Biochemist: Which surface does this 81-residue minibinder cover on its target, a C-type lectin domain-containing protein from oysters (Ostreidae)?

Target: MCYHLNTIELIAVDAIARCQSEHPNSRLLLIDSDEIYNFAVSIIDTFNTGPIYLQGTRSGPNFIDDDGQVITYFNWDAGEPGSGTYLRTDTSSRLQEASSGGGAYKFICRLY

Starting binder: SRYYLLEERDADGEVVATELVRIDPDDDGYWINPLDDLSPADLPADVDPAASAASSAARTREVEFGGERRTLRILHLADRQ

The two are predicted to dock like this:
Amino acid sequence: MCYHLNTIELIAVDAIARCQSEHPNSRLLLIDSDEIYNFAVSIIDTFNTGPIYLQGTRSGPNFIDDDGQVITYFNWDAGEPGSGTYLRTDTSSRLQEASSGGGAYKFICRLY
Amino acid sequence: SRYYLLEERDADGEVVATELVRIDPDDDGYWINPLDDLSPADLPADVDPAASAASSAARTREVEFGGERRTLRILHLADRQ
Repeated sequence: MCYHLNTIELIAVDAIARCQSEHPNSRLLLIDSDEIYNFAVSIIDTFNTGPIYLQGTRSGPNFIDDDGQVITYFNWDAGEPGSGTYLRTDTSSRLQEASSGGGAYKFICRLY
Repeated sequence: SRYYLLEERDADGEVVATELVRIDPDDDGYWINPLDDLSPADLPADVDPAASAASSAARTREVEFGGERRTLRILHLADRQ
């Protein structure tokens, strides 16, 4: 499996579209396990990226992945999730938070 | 290409996971290729992960998963064409 760390910063909707434009099967990184989470943190630390956008959009009470499946794995920061529609890592803790998607951040595309 | 060893250690300092990756820069960022099937013998002959860890600047970070403290260690191993 290949990953592409994009060092350009984009708002959430543009990051989503950018991954799709790279390859038909490329999507924002979905964190669905400790292993993938540890990998993402390692990349954030290696490249000092700041927050990154993640796959996941709010649908009713849940966040869903790009296949429409309910996401059940999270490492929520304190007080999360809030009211945001998108997912990202937090600036300092690397834990997850709900985001409005209006901030421009880096992101990892995964070729699925 | 640059090769990195991503190390995860538990609170006792024992390695609980490793991942070898090859990183290739492009105009827009970095391609990151986990090398799940590679062994230490597949590394460049002039790079020993243990010796590289002793002689290279390593970045470390403590993280907490499910109440367990872990240390992530990121080691630059080699540059190759």

Structural biologist: It covers the target's first strand, which pairs with the binder's third, and a helix running from Asp34 to Phe47. Nothing here is measured in a lab: structures and outcomes alike are computed.

Biochemist: The starting design is our baseline. Binder Leu6 touches target Phe39 and Ser42, while Tyr30 pairs with target Leu5 and rests against Thr7 and Phe47. Does mutating leucine 6 to arginine and tyrosine 30 to lysine hurt binding?

Structural biologist: Yes, predicted binding falls sharply, with no reliable placement. Both put charge against hydrophobic surface, so either could be responsible.

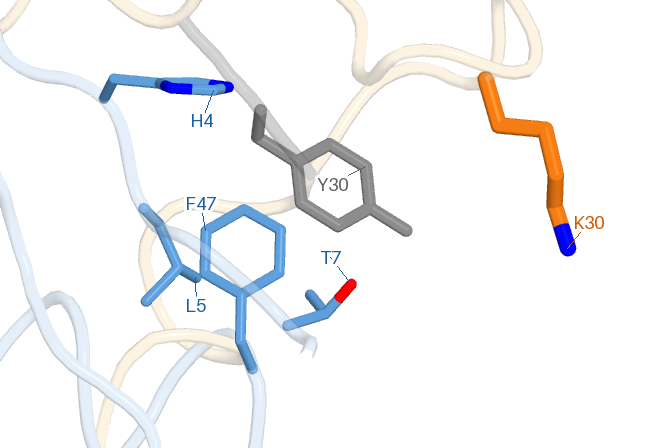
Tyrosine 30 to lysine, overlaid on the baseline pose near Leu5 and Phe47, with the old side chain gray, the new orange and target residues blue. Throughout, dashed lines are the polar contacts of just the one model drawn; the text follows the consensus of the predictions, so the two can differ.

Biochemist: If leucine 6 to phenylalanine were the only difference, at that same Phe39 and Ser42 contact, would binding stay the same?

Structural biologist: No, it is predicted to increase. The ring also reaches target Ile43, probably filling the hydrophobic patch better, and binder Tyr4 and Pro34 gain contacts. This becomes the baseline.

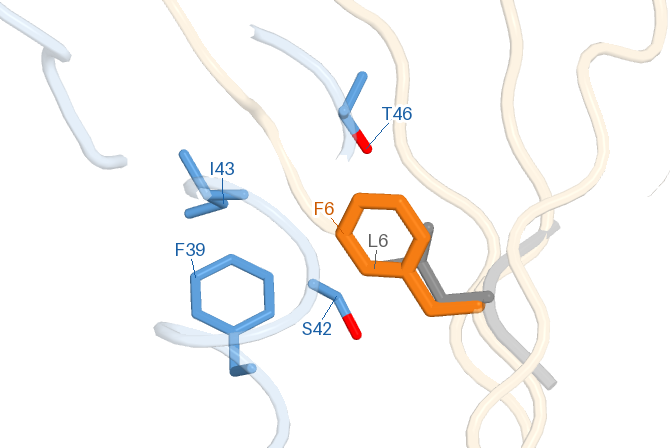
Leucine 6 to phenylalanine beside target Phe39, Ser42 and Ile43.

Biochemist: Binder Ile32 pairs with target Tyr3 and touches Ile43; Tyr30 lies against Phe47. Are tyrosine 30 to serine and isoleucine 32 to valine likely to strengthen binding?

Structural biologist: No, they probably weaken it greatly, leaving no convincing complex. Smaller side chains may underfill the space between the target's strand and helix.

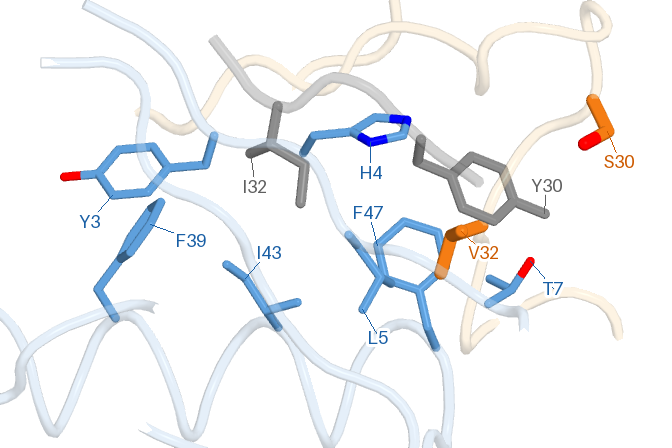
Tyrosine 30 to serine and isoleucine 32 to valine, overlaid on the baseline pose near target Ile43 and Phe47.

Biochemist: Is binding preserved with just isoleucine 32 to lysine, at that Ile43 contact?

Structural biologist: No, predicted binding is drastically reduced, and the pose becomes uncertain. Burying a charge there is presumably costly.

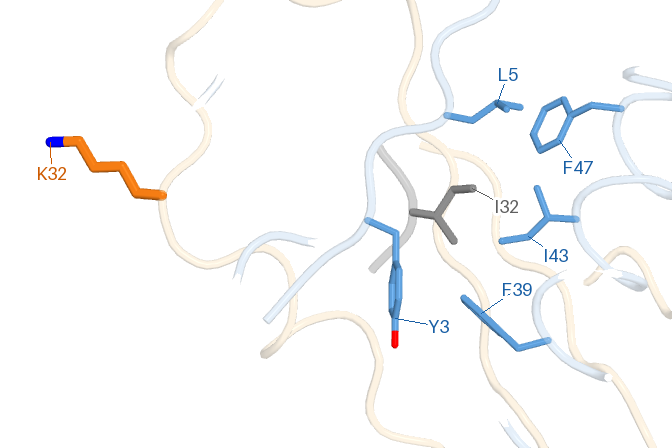
Isoleucine 32 to lysine, overlaid on the baseline pose near target Phe39 and Ile43.

Biochemist: Binder Asp28 bonds to target Thr7's backbone and forms a salt bridge with Arg18; Trp31 covers target Cys2, Tyr3 and His4. Are aspartate 28 to glutamine and tryptophan 31 to isoleucine neutral together?

Structural biologist: Yes, neutral in the prediction. Gln28 keeps the backbone bonds and hydrogen-bonds to Arg18, while Ile31 touches only His4. Neither the charge nor the large ring seems essential.

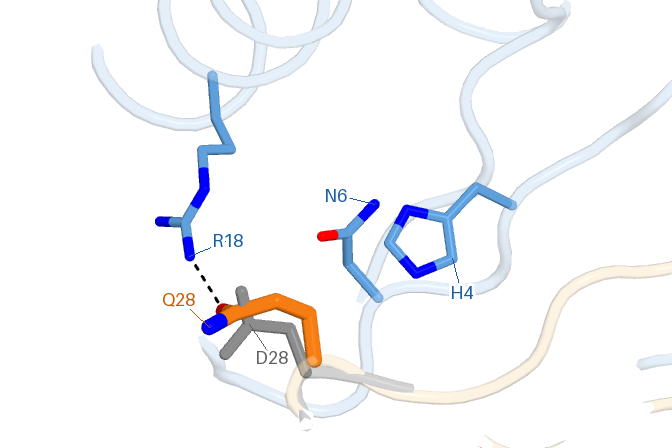
Aspartate 28 to glutamine near target Arg18.

Biochemist: Binder Ile74 sits against target Ser42 and Asp45. Is the isoleucine 74 to leucine variant the better binder?

Structural biologist: No, it is predicted worse. Leu74 contacts target Thr46 instead, while binder Tyr4 and Arg59 lose their hold on that residue. The different branching apparently disturbs neighboring contacts.

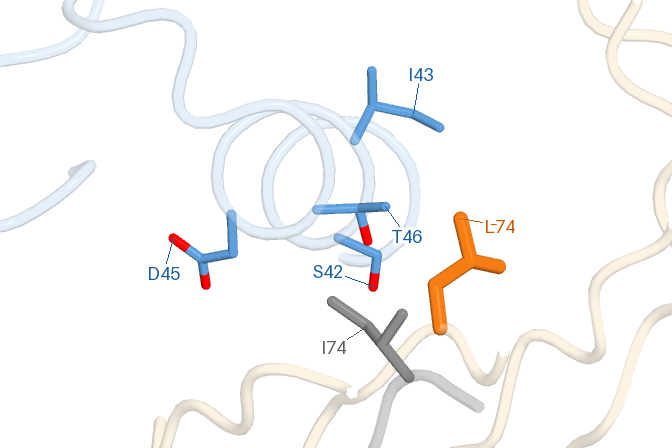
Isoleucine 74 to leucine by target Ser42, Asp45 and Thr46.

Biochemist: Binder Arg59 hydrogen-bonds to the backbone of target Asp45 and Thr46, and Trp31 covers the first strand. Do tryptophan 31 to tyrosine and arginine 59 to tyrosine hurt?

Structural biologist: No, predicted binding is essentially unchanged. Tyr31 touches target Cys2, His4 and Leu111, and Tyr59 leans on Asp45. Packing may offset the lost hydrogen bonds.

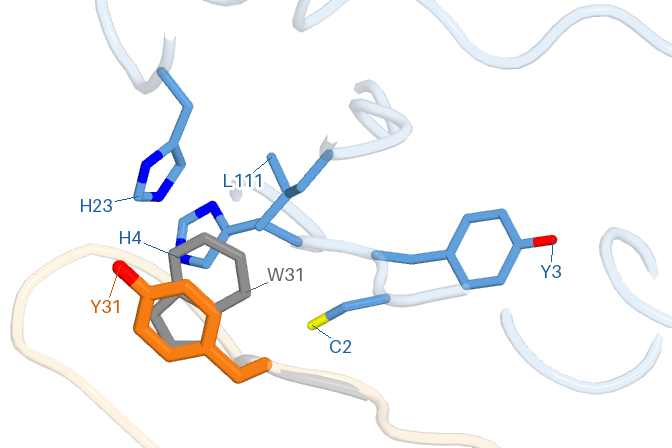
Tryptophan 31 to tyrosine near target Cys2, His4 and Leu111.

Biochemist: Asp28 engages target Thr7 and Arg18, and Ile32 meets Ile43. With only aspartate 28 to methionine and isoleucine 32 to valine, would binding stay the same?

Structural biologist: No, it is expected to drop steeply, with no trustworthy pose. Methionine lacks a polar group for Arg18, and valine offers less packing. Both Val32 variants so far fare badly, though neither isolates it.

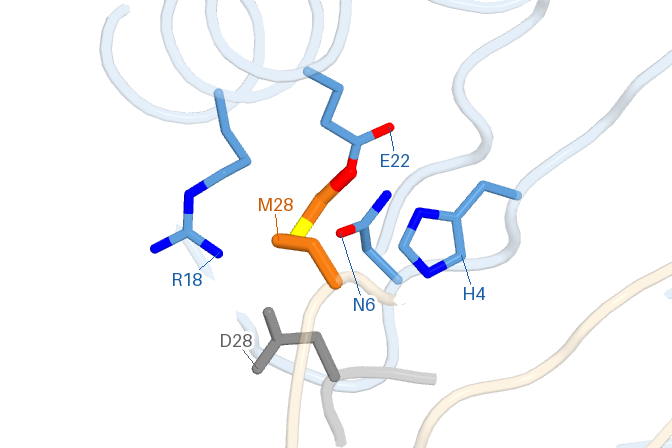
Aspartate 28 to methionine near target Asn6 and Arg18.

Biochemist: Binder Phe6 touches target Phe39, Ser42 and Ile43, and Arg59 bonds to the helix backbone. Are phenylalanine 6 to histidine and arginine 59 to lysine likely to strengthen binding?

Structural biologist: No, they probably weaken it. Lys59 keeps the backbone bonds; His6 hydrogen-bonds to Ser42 but loses Ile43. A polar ring may suit this patch less well, although the mutations aren't separated.

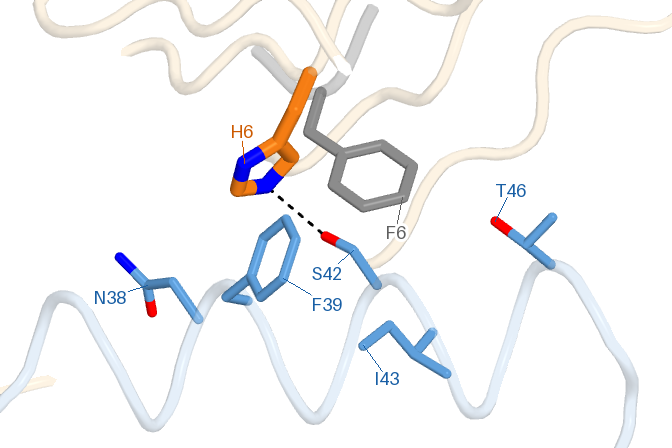
Phenylalanine 6 to histidine among target Phe39, Ser42 and Ile43.

Biochemist: Binder Ala51 has no steady partner; Phe65 touches target Asp34, Tyr37 and Asn38. Is binding preserved with alanine 51 to arginine and phenylalanine 65 to leucine?

Structural biologist: Preserved and improved, by prediction, so both enter the baseline. Arg51 makes no lasting contact, and Leu65 keeps only Asp34 and Tyr37. The contacts don't explain the gain.

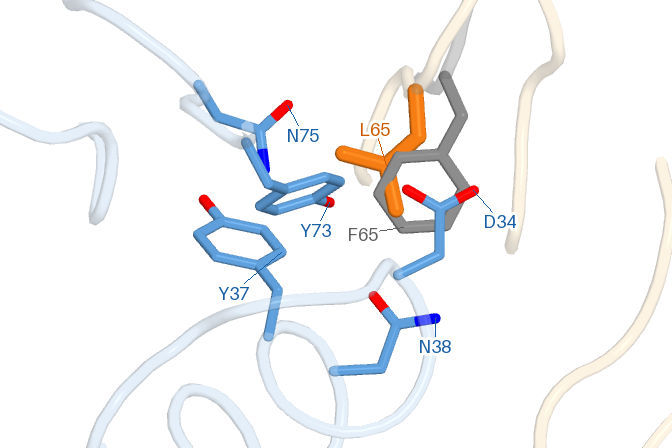
Phenylalanine 65 to leucine near target Asp34, Tyr37 and Asn38.

Biochemist: Binder Ser56 lies in a loop without regular target contact. Is serine 56 to glycine neutral?

Structural biologist: Yes, it is predicted neutral. Glycine finds no partner either, which probably explains the tolerance.

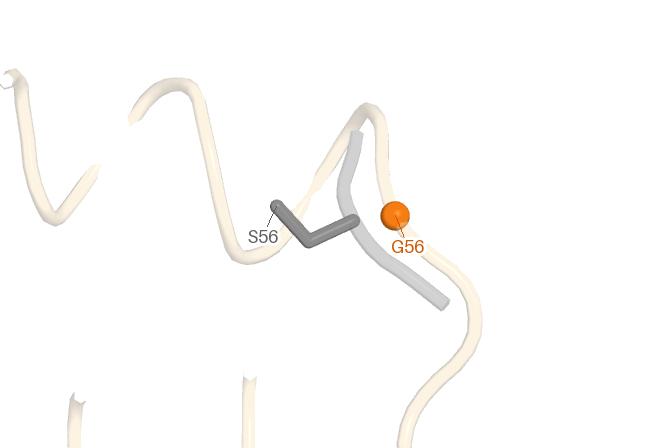
Serine 56 to glycine, with no target residue close enough to show.

Biochemist: Neither binder Thr18 nor Gly66 consistently touches the target. Do threonine 18 to serine and glycine 66 to aspartate make a better binder?

Structural biologist: No, it is predicted comparable. Asp66 approaches the like-charged target Asp34, and binder Trp31 loses its contact with Leu111, apparently at little cost.

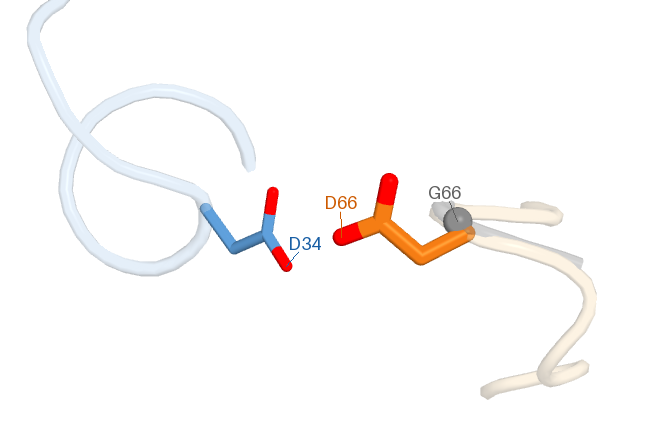
Glycine 66 to aspartate near target Asp34.

Biochemist: Trp31 now covers target Tyr3, His4 and Leu111; Ile74 meets Ser42 and Asp45. Do tryptophan 31 to asparagine and isoleucine 74 to leucine hurt?

Structural biologist: Yes, predicted binding suffers severely. Asn31 only grazes Tyr3 and His4, and Leu74 shifts to Thr46. The loss exceeds Leu74's alone on an earlier baseline, suggesting position 31 needs hydrophobic bulk.

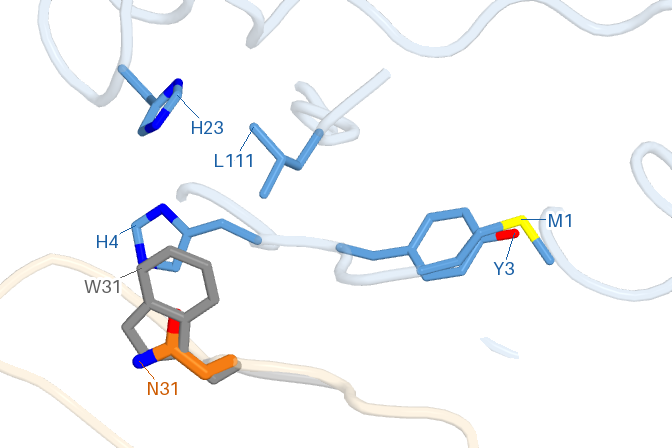
Tryptophan 31 to asparagine near target Tyr3, His4 and Leu111.

Biochemist: Binder Glu8 hydrogen-bonds to target Asn38, along the helix from Ile74's Ser42 contact. With only glutamate 8 to glutamine and isoleucine 74 to leucine, would binding stay the same?

Structural biologist: No, a large decrease is predicted. Leu74 again moves to Thr46, but Gln8 keeps the hydrogen bond, so the contacts leave the size of the drop unexplained.

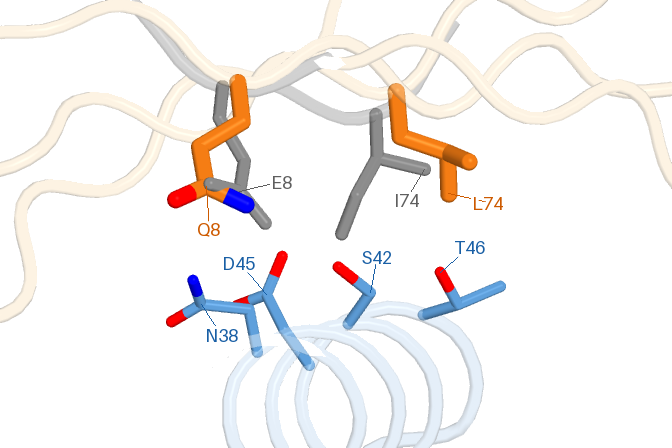
Glutamate 8 to glutamine and isoleucine 74 to leucine along target Asn38, Ser42 and Thr46.

Biochemist: Binder Arg61 forms a salt bridge with target Asp45, which Ile74 also touches, and sits near the like-charged Arg94. Are arginine 61 to alanine and isoleucine 74 to leucine likely to strengthen binding?

Structural biologist: No, they probably weaken it. Ala61 still touches Asp45 but loses both the attraction and the repulsion. Leu74, again on Thr46, could account for the decline itself.

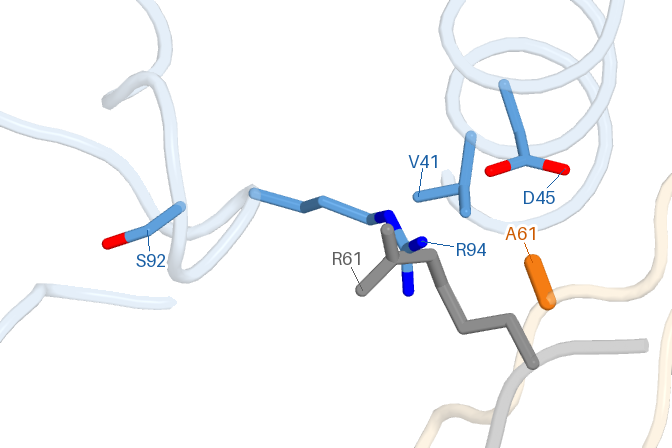
Arginine 61 to alanine near target Asp45 and Arg94.

Biochemist: Tyr30 rests on target Thr7 and Phe47, and Arg59 bonds to Asp45 and Thr46. Is binding preserved with tyrosine 30 to arginine and arginine 59 to leucine?

Structural biologist: No, it is greatly reduced in the prediction, without a dependable pose. Every variant replacing Tyr30 behaves this way, which suggests its ring matters, though each carries a second mutation.

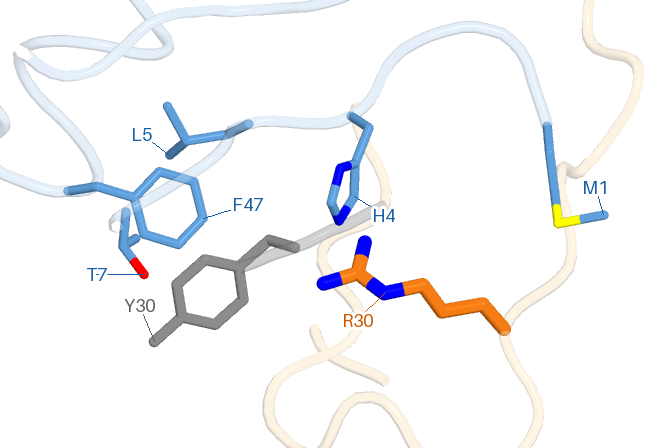
Tyrosine 30 to arginine, overlaid on the baseline pose near target Thr7 and Phe47.

Biochemist: Glu8 holds target Asn38, and Ile74 touches Ser42 and Asp45. Are glutamate 8 to alanine and isoleucine 74 to valine neutral?

Structural biologist: No, they are predicted to be detrimental. Ala8 hardly reaches Asn38, and Val74 keeps only Ser42. Either shortening could loosen the grip on the helix.

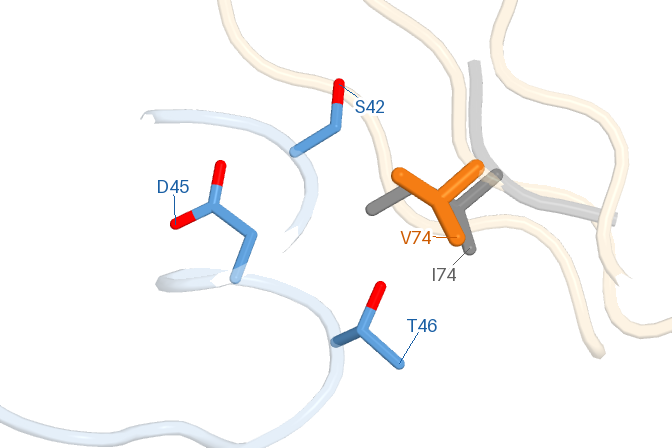
Isoleucine 74 to valine by target Ser42 and Asp45.

Biochemist: Binder Asn33 just brushes target Cys2, and Ala78 has no steady partner. Do asparagine 33 to valine and alanine 78 to glycine make a better binder?

Structural biologist: Yes, it is predicted better and becomes the baseline. Their contacts are unchanged and offer no explanation. Valine's preference for strands might help, but neither mutation appears alone.

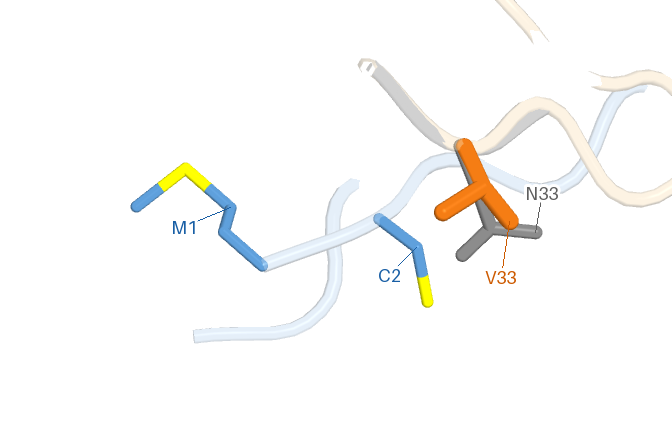
Asparagine 33 to valine near target Met1 and Cys2.

Biochemist: Ile74 still meets target Ser42 and Asp45. Does isoleucine 74 to threonine hurt?

Structural biologist: Yes, predicted binding weakens. Thr74 touches Thr46 instead. Taken with leucine and valine, this suggests the site favors isoleucine's particular size and shape.

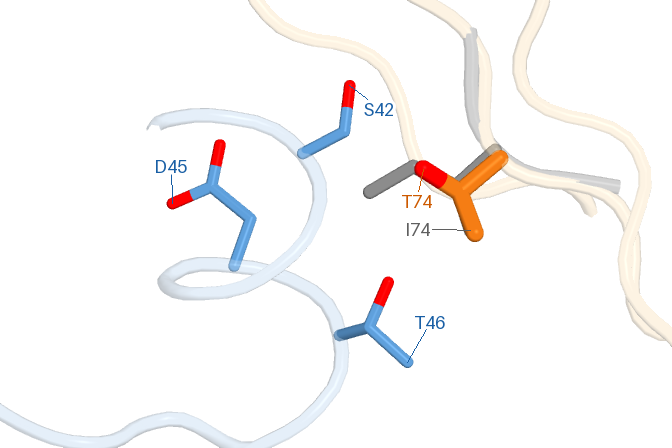
Isoleucine 74 to threonine by target Ser42, Asp45 and Thr46.

Biochemist: Which design comes out best overall?

Structural biologist: The one carrying Phe6, Val33, Arg51, Leu65 and Gly78, predicted to bind far better than the start, with a confidently modelled interface.

Final binder: SRYYLFEERDADGEVVATELVRIDPDDDGYWIVPLDDLSPADLPADVDPARSAASSAARTREVELGGERRTLRILHLGDRQ

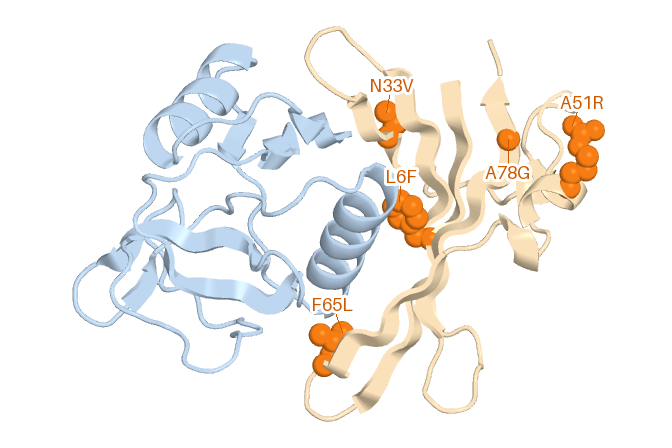
The final complex, target pale blue and binder pale orange, with side chains that differ from the start as orange spheres.

Biochemist: What does this target want from a binder?

Structural biologist: The predictions favor backbone pairing of binder positions 28, 30 and 32 with target Thr7, Leu5 and Tyr3. They favor hydrophobic packing on the helix: phenylalanine at 6 and isoleucine at 32 against Phe39 and Ile43, tyrosine at 30 against Phe47, and isoleucine at 74 against Ser42 and Asp45.

Position 31 seems to accept various sizable hydrophobic residues, 28 aspartate or glutamine facing target Arg18, and 59 arginine or tyrosine. Glutamate at 8, facing target Asn38, is worth keeping, though its role is never isolated. The predictions argue against charged or smaller residues at 30 and 32, polar ones at 6, asparagine at 31, and even conservative replacements at 74.